How does a small helical protein cover a surface where greasy side chains lie among charged ones? Burying hydrocarbon is generally favorable, but taking water away from a charge has a cost. That was the problem posed by our target, a Lon N-terminal domain-containing protein from Bacteriovoracaceae, at a site spanning helices and strands.

The target sequence: MKHSFPTLYLFNNVFFPQTVIPLTVNDGISKDVLLECYEQGQHLAFYHPSLRANKIGTVGRILLLEHNDDKSMTVLVQGLARVKLLIQEQHLPFPIFQVEDYFDVQDQAVILDDSVGRLHVILENWLNRHITSTKERERFLKEMNSPTRLINNLCLLVLKDVELKEIFLTSVSLSERIRMMDALLRGKAPEIEDTAMSEAIKNFERLEPDTDIKNAI

The starting design, a 66-residue minibinder: MSRRSREERREEVREESSELRSELRVVLYMMARDGRYSSAEIKRLSSRWMRQLDEEVREAMEEVDR

The predicted pose of the binder on its target:
Amino acid sequence: MKHSFPTLYLFNNVFFPQTVIPLTVNDGISKDVLLECYEQGQHLAFYHPSLRANKIGTVGRILLLEHNDDKSMTVLVQGLARVKLLIQEQHLPFPIFQVEDYFDVQDQAVILDDSVGRLHVILENWLNRHITSTKERERFLKEMNSPTRLINNLCLLVLKDVELKEIFLTSVSLSERIRMMDALLRGKAPEIEDTAMSEAIKNFERLEPDTDIKNAI
Amino acid sequence: MSRRSREERREEVREESSELRSELRVVLYMMARDGRYSSAEIKRLSSRWMRQLDEEVREAMEEVDR
């Protein structure tokens, strides 16, 4: 489905469906757009600018909005679905993009129960280190009731590298995302057929620039 | 179309509210660890957002009871 959305750029993070994030904006134009979207119940797109040819973002809705004492605005945003940004229909006063839905391809690969189980444990351990209330941890873990919701929240909460988050956002294979996250968080290079994803994980782990004249794709 | 019982619809509203409260608590914790938000700011946001959610639940329950 093609539609047009006001688009907010995220420079330091990547937004995922089925996650919730806080955002604080200071400029008058962003405040006006967010307030209007909130009051009208209008969704908007969120996009981390990158050098990738395909521009993938997330459409979300504003759950809560607060005017802060310093005149900034804080919103709580729920991610709904991934989109591909197409034509930019407006540059000023704020960006508006035509978008289309960005779906996973039909995945014939089996998602291993053991991998999903390990990812649940990893999320629980992360929560144990960062949230002291047992009740709050248990409530949040109860909501991780699908592999998609689990992987998206792991990408948001546990990954730190924005470039790696982008790779997961743009992947169209749920089984590959599960397998790659499982391998990444266990510190092992995955044995996978997706060379691009495997190379991304290896490059992240090495953190060294490529000085070879030959390019690998 | 035949509708679900009033009690089933009330339970759905309670379940959705509980899920959102849990997500909100995790988000507030993330904001506290972020370092860009003061403790006073976190407390104020928590109070206002919880009250707003309570009001939305109340409105949803009134619609179910109508």
């Amino acid at each position: 489905m093609k539609h047009s959305f006001p688009t907010l750029y995220l420079f330091n993070n990547v937004f995922f469906p089925q996650t919730v994030i806080p955002l604080t904006v200071n400029d008058g134009i962003s405040k006006d757009v967010l307030l209007e979207c909130y009051e009208q119940g209008q969704h908007l797109a969120f996009y981390h600018p990158s050098l990738r040819a395909n521009k993938i973002g997330t459409v979300g809705r504003i759950l809560l909005l607060e005017h802060n004492d310093d005149k900034s605005m804080t919103v709580l945003v729920q991610g709904l679905a991934r989109v591909k940004l197409l034509i930019q229909e407006q540059h000023l006063p704020f960006p508006i993009f035509q978008v289309e839905d960005y779906f996973d391809v039909q995945d014939q690969a089996v998602i291993l129960d053991d991998s999903v189980g390990r990812l649940h444990v990893i999320l629980e351990n992360w929560l144990n280190r960062h949230i002291t209330s047992t009740k709050e941890r248990e409530r949040f873990l109860k909501e991780m009731n699908s592999p998609t919701r689990l992987i998206n929240n792991l990408c948001l909460l546990v990954l730190k590298d924005v470039e790696l988050k982008e790779i997961f956002l743009t992947s169209v294979s749920l089984s590959e995302r599960i397998r790659m996250m499982d391998a990444l968080l266990r510190g092992k290079a995955p044995e996978i057929e997706d060379t691009a994803m495997s190379e991304a994980i290896k490059n992240f782990e090495r953190l060294e620039p490529d000085t070879d004249i030959k390019n690998a794709i | 179309m035949s509708r679900r019982s009033r009690e089933e619809r009330r339970e759905e509203v309670r379940e959705e509210s509980s899920e959102l409260r849990s997500e909100l608590r995790v988000v507030l914790y993330m904001m506290a660890r972020d370092g860009r938000y003061s403790s006073a700011e976190i407390k104020r946001l928590s109070s206002r957002w919880m009250r707003q959610l309570d009001e939305e639940v109340r409105e949803a329950m009134e619609e179910v009871d109508r």

Every structure and every verdict on binding here came from computation, not experiment.

## Variant 1: positions 31 and 52

We began with valine in place of the binder's Met31 and methionine in place of Gln52. Met31, on the first helix, had rested against target Pro22; Gln52, on the second, had touched target Leu64 and hydrogen-bonded to Tyr38.

The variant ranked worse than the start and could not be placed reliably on the target. Valine's shorter reach may have contributed, but neither replacement was tested alone.

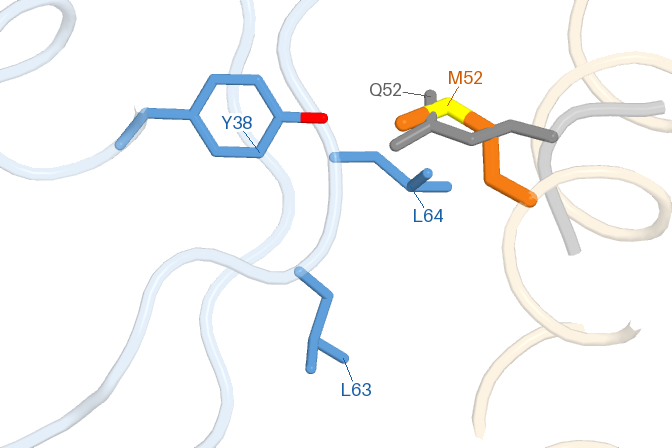
Methionine (orange) in place of binder Gln52 (gray), with target Tyr38, Leu63 and Leu64 (blue). Each close-up shows one of several predicted models, with close polar atoms joined by dashes; the description keeps to bonds found in a majority of the models.

## Variant 2: positions 33 and 52

Next came leucine in place of Arg33, which had grazed target Arg129 and His130, and glutamate in place of Gln52, the partner of target Tyr38.

Predicted affinity fell. No trustworthy arrangement emerged, so contacts could not tell us which replacement mattered.

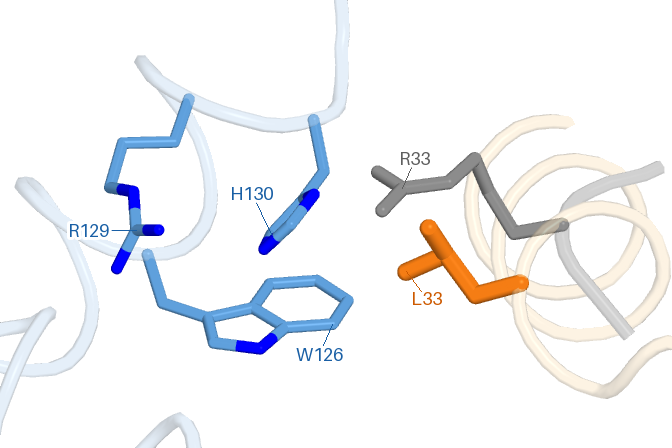
Leucine in place of binder Arg33, with target Trp126, Arg129 and His130.

## Variant 3: positions 31 and 41

This variant had isoleucine in place of Met31, the neighbor of target Pro22, and tyrosine in place of Glu41, a second-helix residue without a lasting target contact.

It came out behind in the prediction, its placement uncertain. Isoleucine, like valine, branches near the backbone and may have suited this helical position less than flexible methionine, though the tyrosine could also have been responsible.

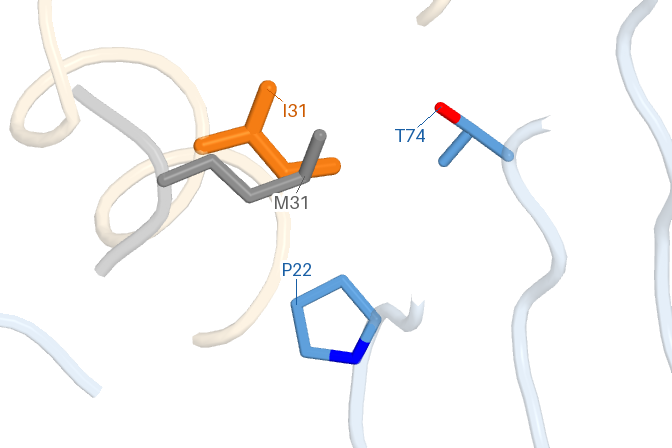
Isoleucine in place of binder Met31, with target Pro22 and Thr74.

## Variant 4: positions 23 and 49

Here we had tyrosine in place of Glu23 and aspartate in place of Trp49. Glu23 had touched target Val20 and Phe140 and formed a salt bridge with Arg149. Trp49 had covered target Leu64, Thr74 and Leu76.

The pair was predicted to be harmful and gave no dependable complex. Putting a small charged group where a large ring had covered mostly hydrophobic strands was one plausible cause.

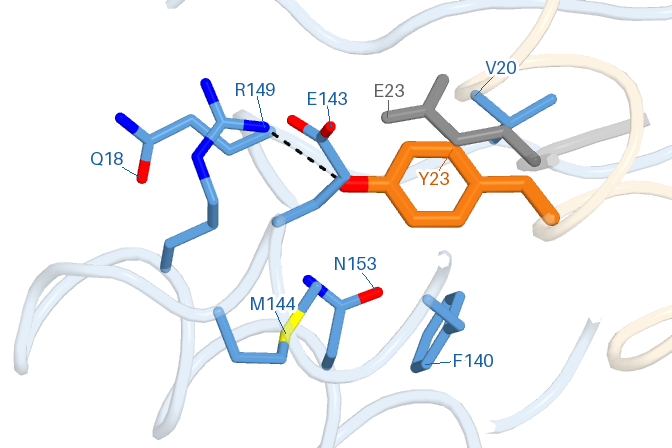
Tyrosine in place of binder Glu23, with target residues including Val20, Phe140 and Arg149.

## Variant 5: positions 26, 33 and 48

Three replacements arrived together: alanine in place of Val26, tyrosine in place of Arg33 and methionine in place of Arg48. On the target, Val26 had met Phe140, Arg33 had brushed Arg129 and His130, and Arg48 had paired with Glu66.

They were predicted to diminish binding, and the geometry was unresolved. Alanine offered less hydrophobic surface and methionine could not form a salt bridge; either might have mattered.

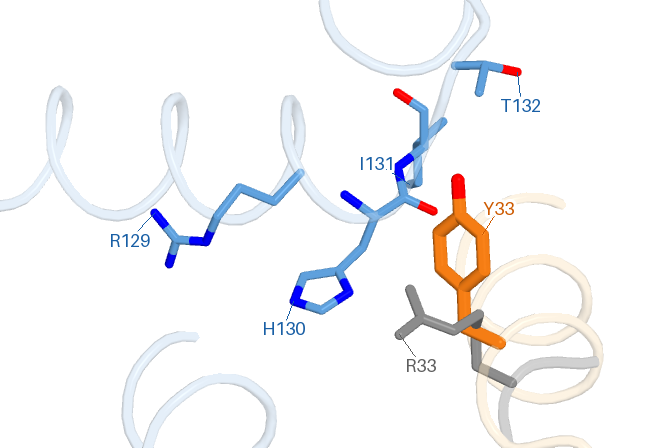
Tyrosine in place of binder Arg33, overlaid on the earlier design's pose, with target Arg129, His130, Ile131 and Thr132.

## Variant 6: positions 24 and 52

Then came proline in place of Leu24, which had leaned on target Leu76, and alanine in place of Gln52, beside target Tyr38 and Leu64.

This design ranked worse, with no convincing placement. Proline, lacking a backbone amide hydrogen, probably disturbed the first helix, although its effect was not isolated.

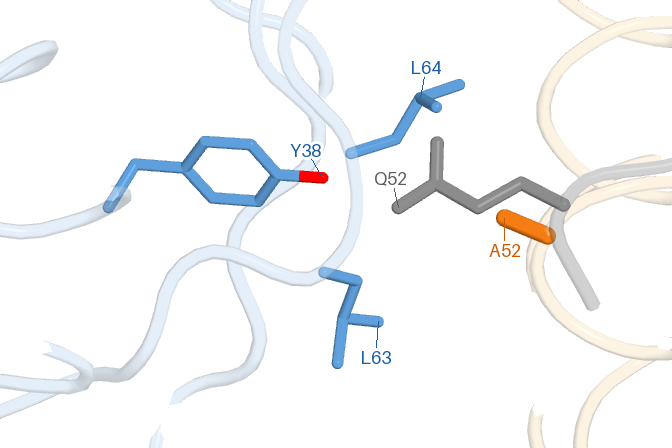
Alanine in place of binder Gln52, with target Tyr38, Leu63 and Leu64.

## Variant 7: position 20

A single replacement put glycine in place of Leu20, which had only skimmed target Leu63.

Predicted affinity fell, and the binder found no well-defined seat. With so little contact to lose, the likelier explanation was that flexible glycine loosened the first helix.

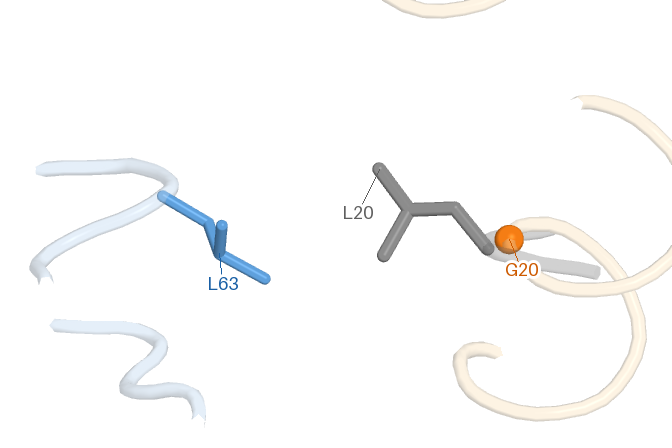
Glycine in place of binder Leu20, with target Leu63.

## Variant 8: positions 19 and 29

The first helix received phenylalanine in place of Glu19 and glutamate in place of Tyr29. Glu19 had lain against target Glu143, and Tyr29 against target His130 and Ile131.

The variant came out far ahead in the prediction and became the current lead. Phe19 contacted target Arg139, Glu143 and Arg149, while Glu29 kept the tyrosine's partners. Binder Trp49 added target Glu66 and Val75, although binder Glu23 lost its salt bridge. Exchanging an acid beside another acid for a broad ring plausibly relieved repulsion and improved packing, but Glu29 may have contributed too.

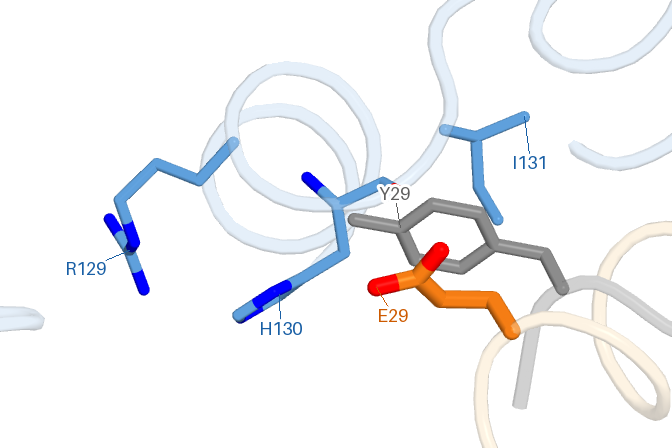
Glutamate in place of binder Tyr29, with target Arg129, His130 and Ile131.

## Variant 9: positions 27 and 30

On that background came isoleucine in place of Val27 and histidine in place of Met30. Val27 had nestled against target Val20, Pro22 and Leu76, and Met30 against target Leu156 and Leu157.

The result ranked worse than the current lead. Ile27 lost target Leu76, and His30 touched target Trp126 instead of the two leucines. These hydrophobic surroundings may have disfavored the more polar histidine, or the bulkier isoleucine may have fitted poorly.

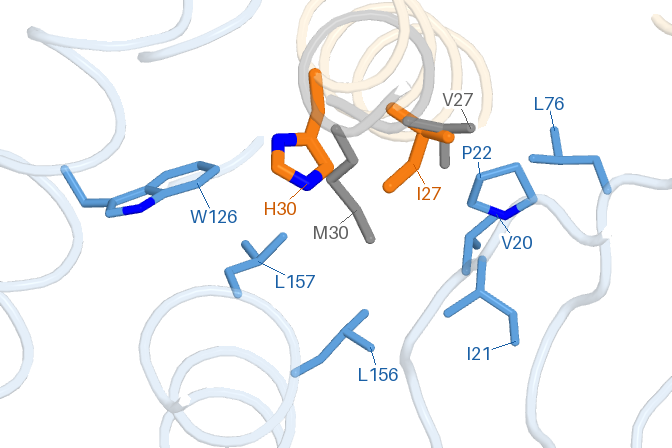
Isoleucine and histidine in place of binder Val27 and Met30, with target residues including Val20, Pro22, Leu76, Trp126 and Leu157.

## Variant 10: positions 18, 33 and 37

This one combined tryptophan in place of Ser18, serine in place of Arg33 and aspartate in place of Tyr37. Ser18 had touched target Arg139, Arg33 had met target His130, and Tyr37, in the binder's loop, had hydrogen-bonded to target Thr24.

Predicted affinity fell sharply, leaving no reliable complex to inspect. Crowding by tryptophan and lost reach at the other two positions were both possible causes.

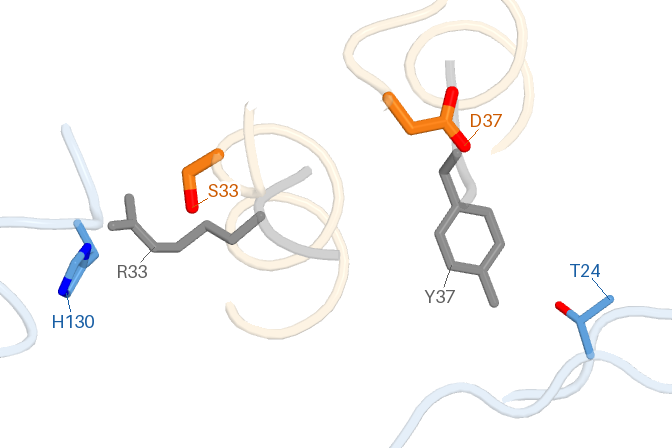
Serine and aspartate in place of binder Arg33 and Tyr37, overlaid on the earlier design's pose, with target Thr24 and His130.

## Variant 11: position 52

Glutamate in place of Gln52 now appeared alone. The glutamine had still been touching target Leu64 and hydrogen-bonding to Tyr38.

The replacement was predicted to be harmless, ranking about level, and was not carried forward. Glu52 kept the leucine contact but lost the hydrogen bond, suggesting that this bond mattered little. That cast suspicion on Leu33 in the second variant, though the background differed.

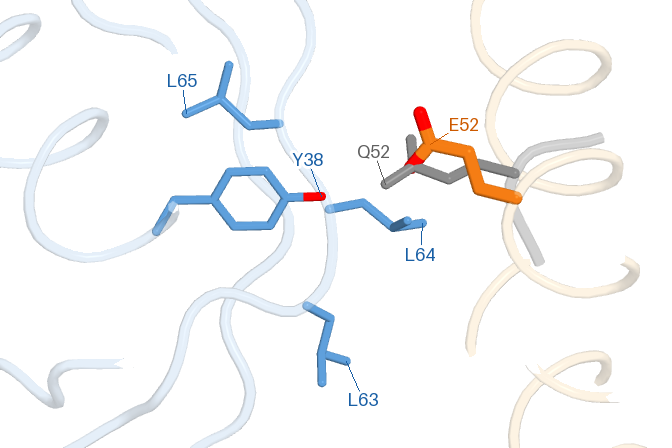
Glutamate in place of binder Gln52, with target Tyr38, Leu63, Leu64 and Leu65.

## Variant 12: positions 20 and 44

Next we had arginine in place of Leu20, lightly in contact with target Leu63, and lysine in place of Arg44. On the second helix, Arg44 had formed a salt bridge with target Glu66 and a hydrogen bond with Asn68.

Together they were predicted to boost binding, and both joined the current lead. Lys44 hydrogen-bonded to the backbone of target His67, while Arg20 approached target Arg61, a like charge. Those contacts did not readily explain the gain. Repacking may have helped, as binder Phe19 reached target Phe140 and binder Leu45 reached target Leu64, though other contacts disappeared.

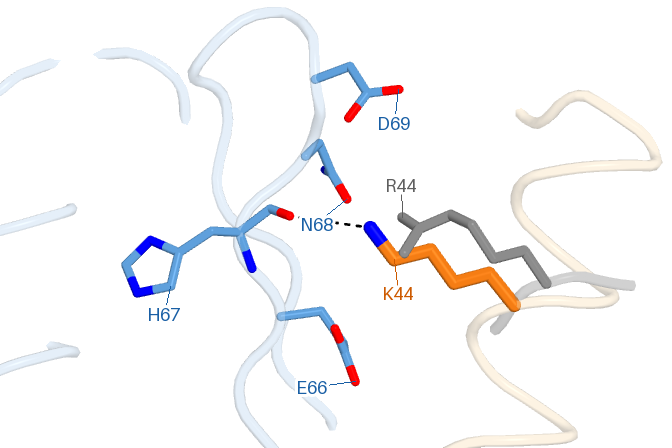
Lysine in place of binder Arg44, with target Glu66, His67, Asn68 and Asp69.

## Variant 13: position 19

The only replacement here was aspartate in place of Phe19, whose ring had lain against target Arg139, Phe140 and Glu143.

The variant ranked far worse. Asp19 gained a salt bridge with target Arg139, but lost Phe140 and sat near the negative Glu143. The new ion pair apparently could not repay the lost packing and added repulsion.

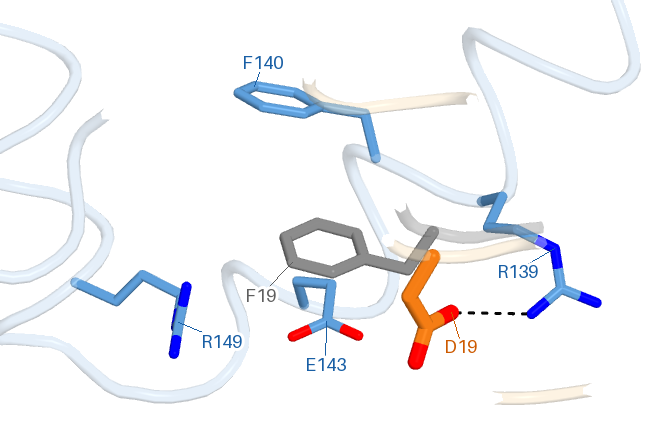
Aspartate in place of binder Phe19, with target Arg139, Phe140, Glu143 and Arg149.

## Variant 14: position 22

One helical turn along came alanine in place of Ser22, which had sat against target Glu136 and Phe140.

Predicted affinity rose, and this became the current lead. Ala22 kept both partners and added target Arg139, although binder Arg25 lost its salt bridge with target Glu136. Alanine probably spared the cost of burying a hydroxyl group and may have steadied the helix.

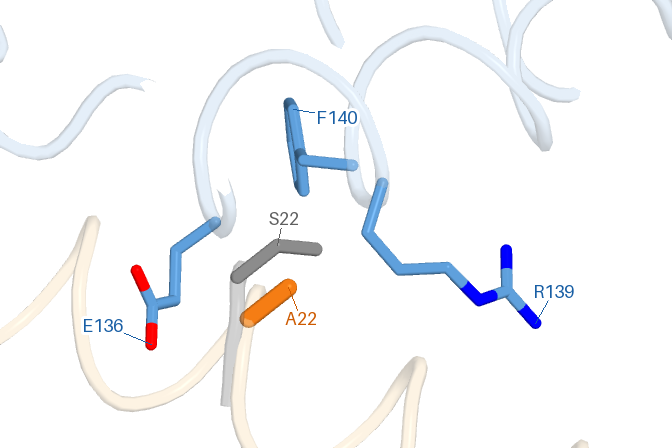
Alanine in place of binder Ser22, with target Glu136, Arg139 and Phe140.

## Variant 15: positions 19, 24 and 56

This variant carried tyrosine in place of Phe19, alanine in place of Leu24 and serine in place of Glu56. Phe19 had contacted target Phe140, Glu143, Met144 and Arg149; Leu24 had scarcely reached target Leu76; Glu56 had no regular target partner.

The combination came out ahead in the prediction and was kept. Tyr19 retained all the ring's partners except Arg149, while Ala24 and Ser56 made no persistent target contact. Binder Trp49 gained target Val20, and binder Arg20 now lay near target Arg149 instead of Arg61. Tyrosine's hydroxyl may have suited the partly polar surroundings, but no single replacement could be credited.

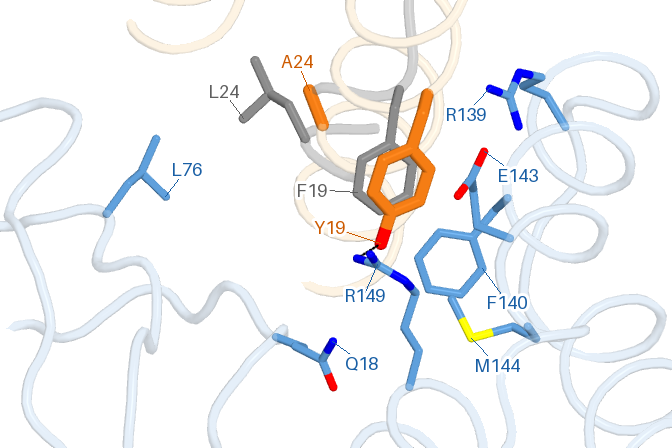
Tyrosine and alanine in place of binder Phe19 and Leu24, with target residues including Leu76, Phe140, Glu143 and Met144.

## What the target asked of a binder

That last variant was the best overall, ranking far better than the start, with a confidently predicted interface. It carried forward Tyr19, Arg20, Ala22, Ala24, Glu29, Lys44 and Ser56.

Its sequence: MSRRSREERREEVREESSYRRAEARVVLEMMARDGRYSSAEIKKLSSRWMRQLDESVREAMEEVDR

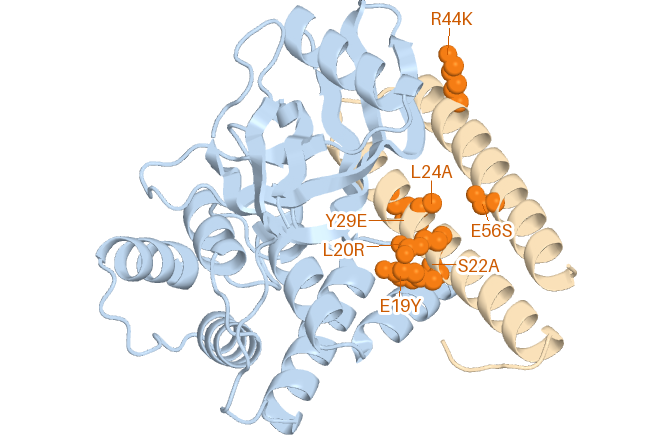
The whole final complex, with the target pale blue, the binder pale orange and side chains differing from the start as orange spheres.

Against the target's helices, the predictions favored an aromatic ring at binder position 19 and alanine at 22, both beside target Phe140. Single replacements supported these two preferences. Glutamate at 29, never tested alone, ended up hydrogen-bonded to target Thr132 and Ser133.

The favored designs also kept their hydrophobic coverage. Binder Val26 and Met30 met target Ile131, binder Val27 and Met31 met target Val20 and Pro22 respectively, and binder Leu45 and Trp49 covered target Leu64 and Leu76. Positive side chains at binder positions 44 and 48 paired with target Glu66.

The predictions argued most directly against an acid at binder position 19 and glycine at 20. More tentatively, because the replacements came in groups, they disfavored proline at 24, histidine at 30, valine or isoleucine at 31, and aspartate at 49. Overall, they favored intact helices presenting a well-fitted hydrophobic face, bordered by polar partners.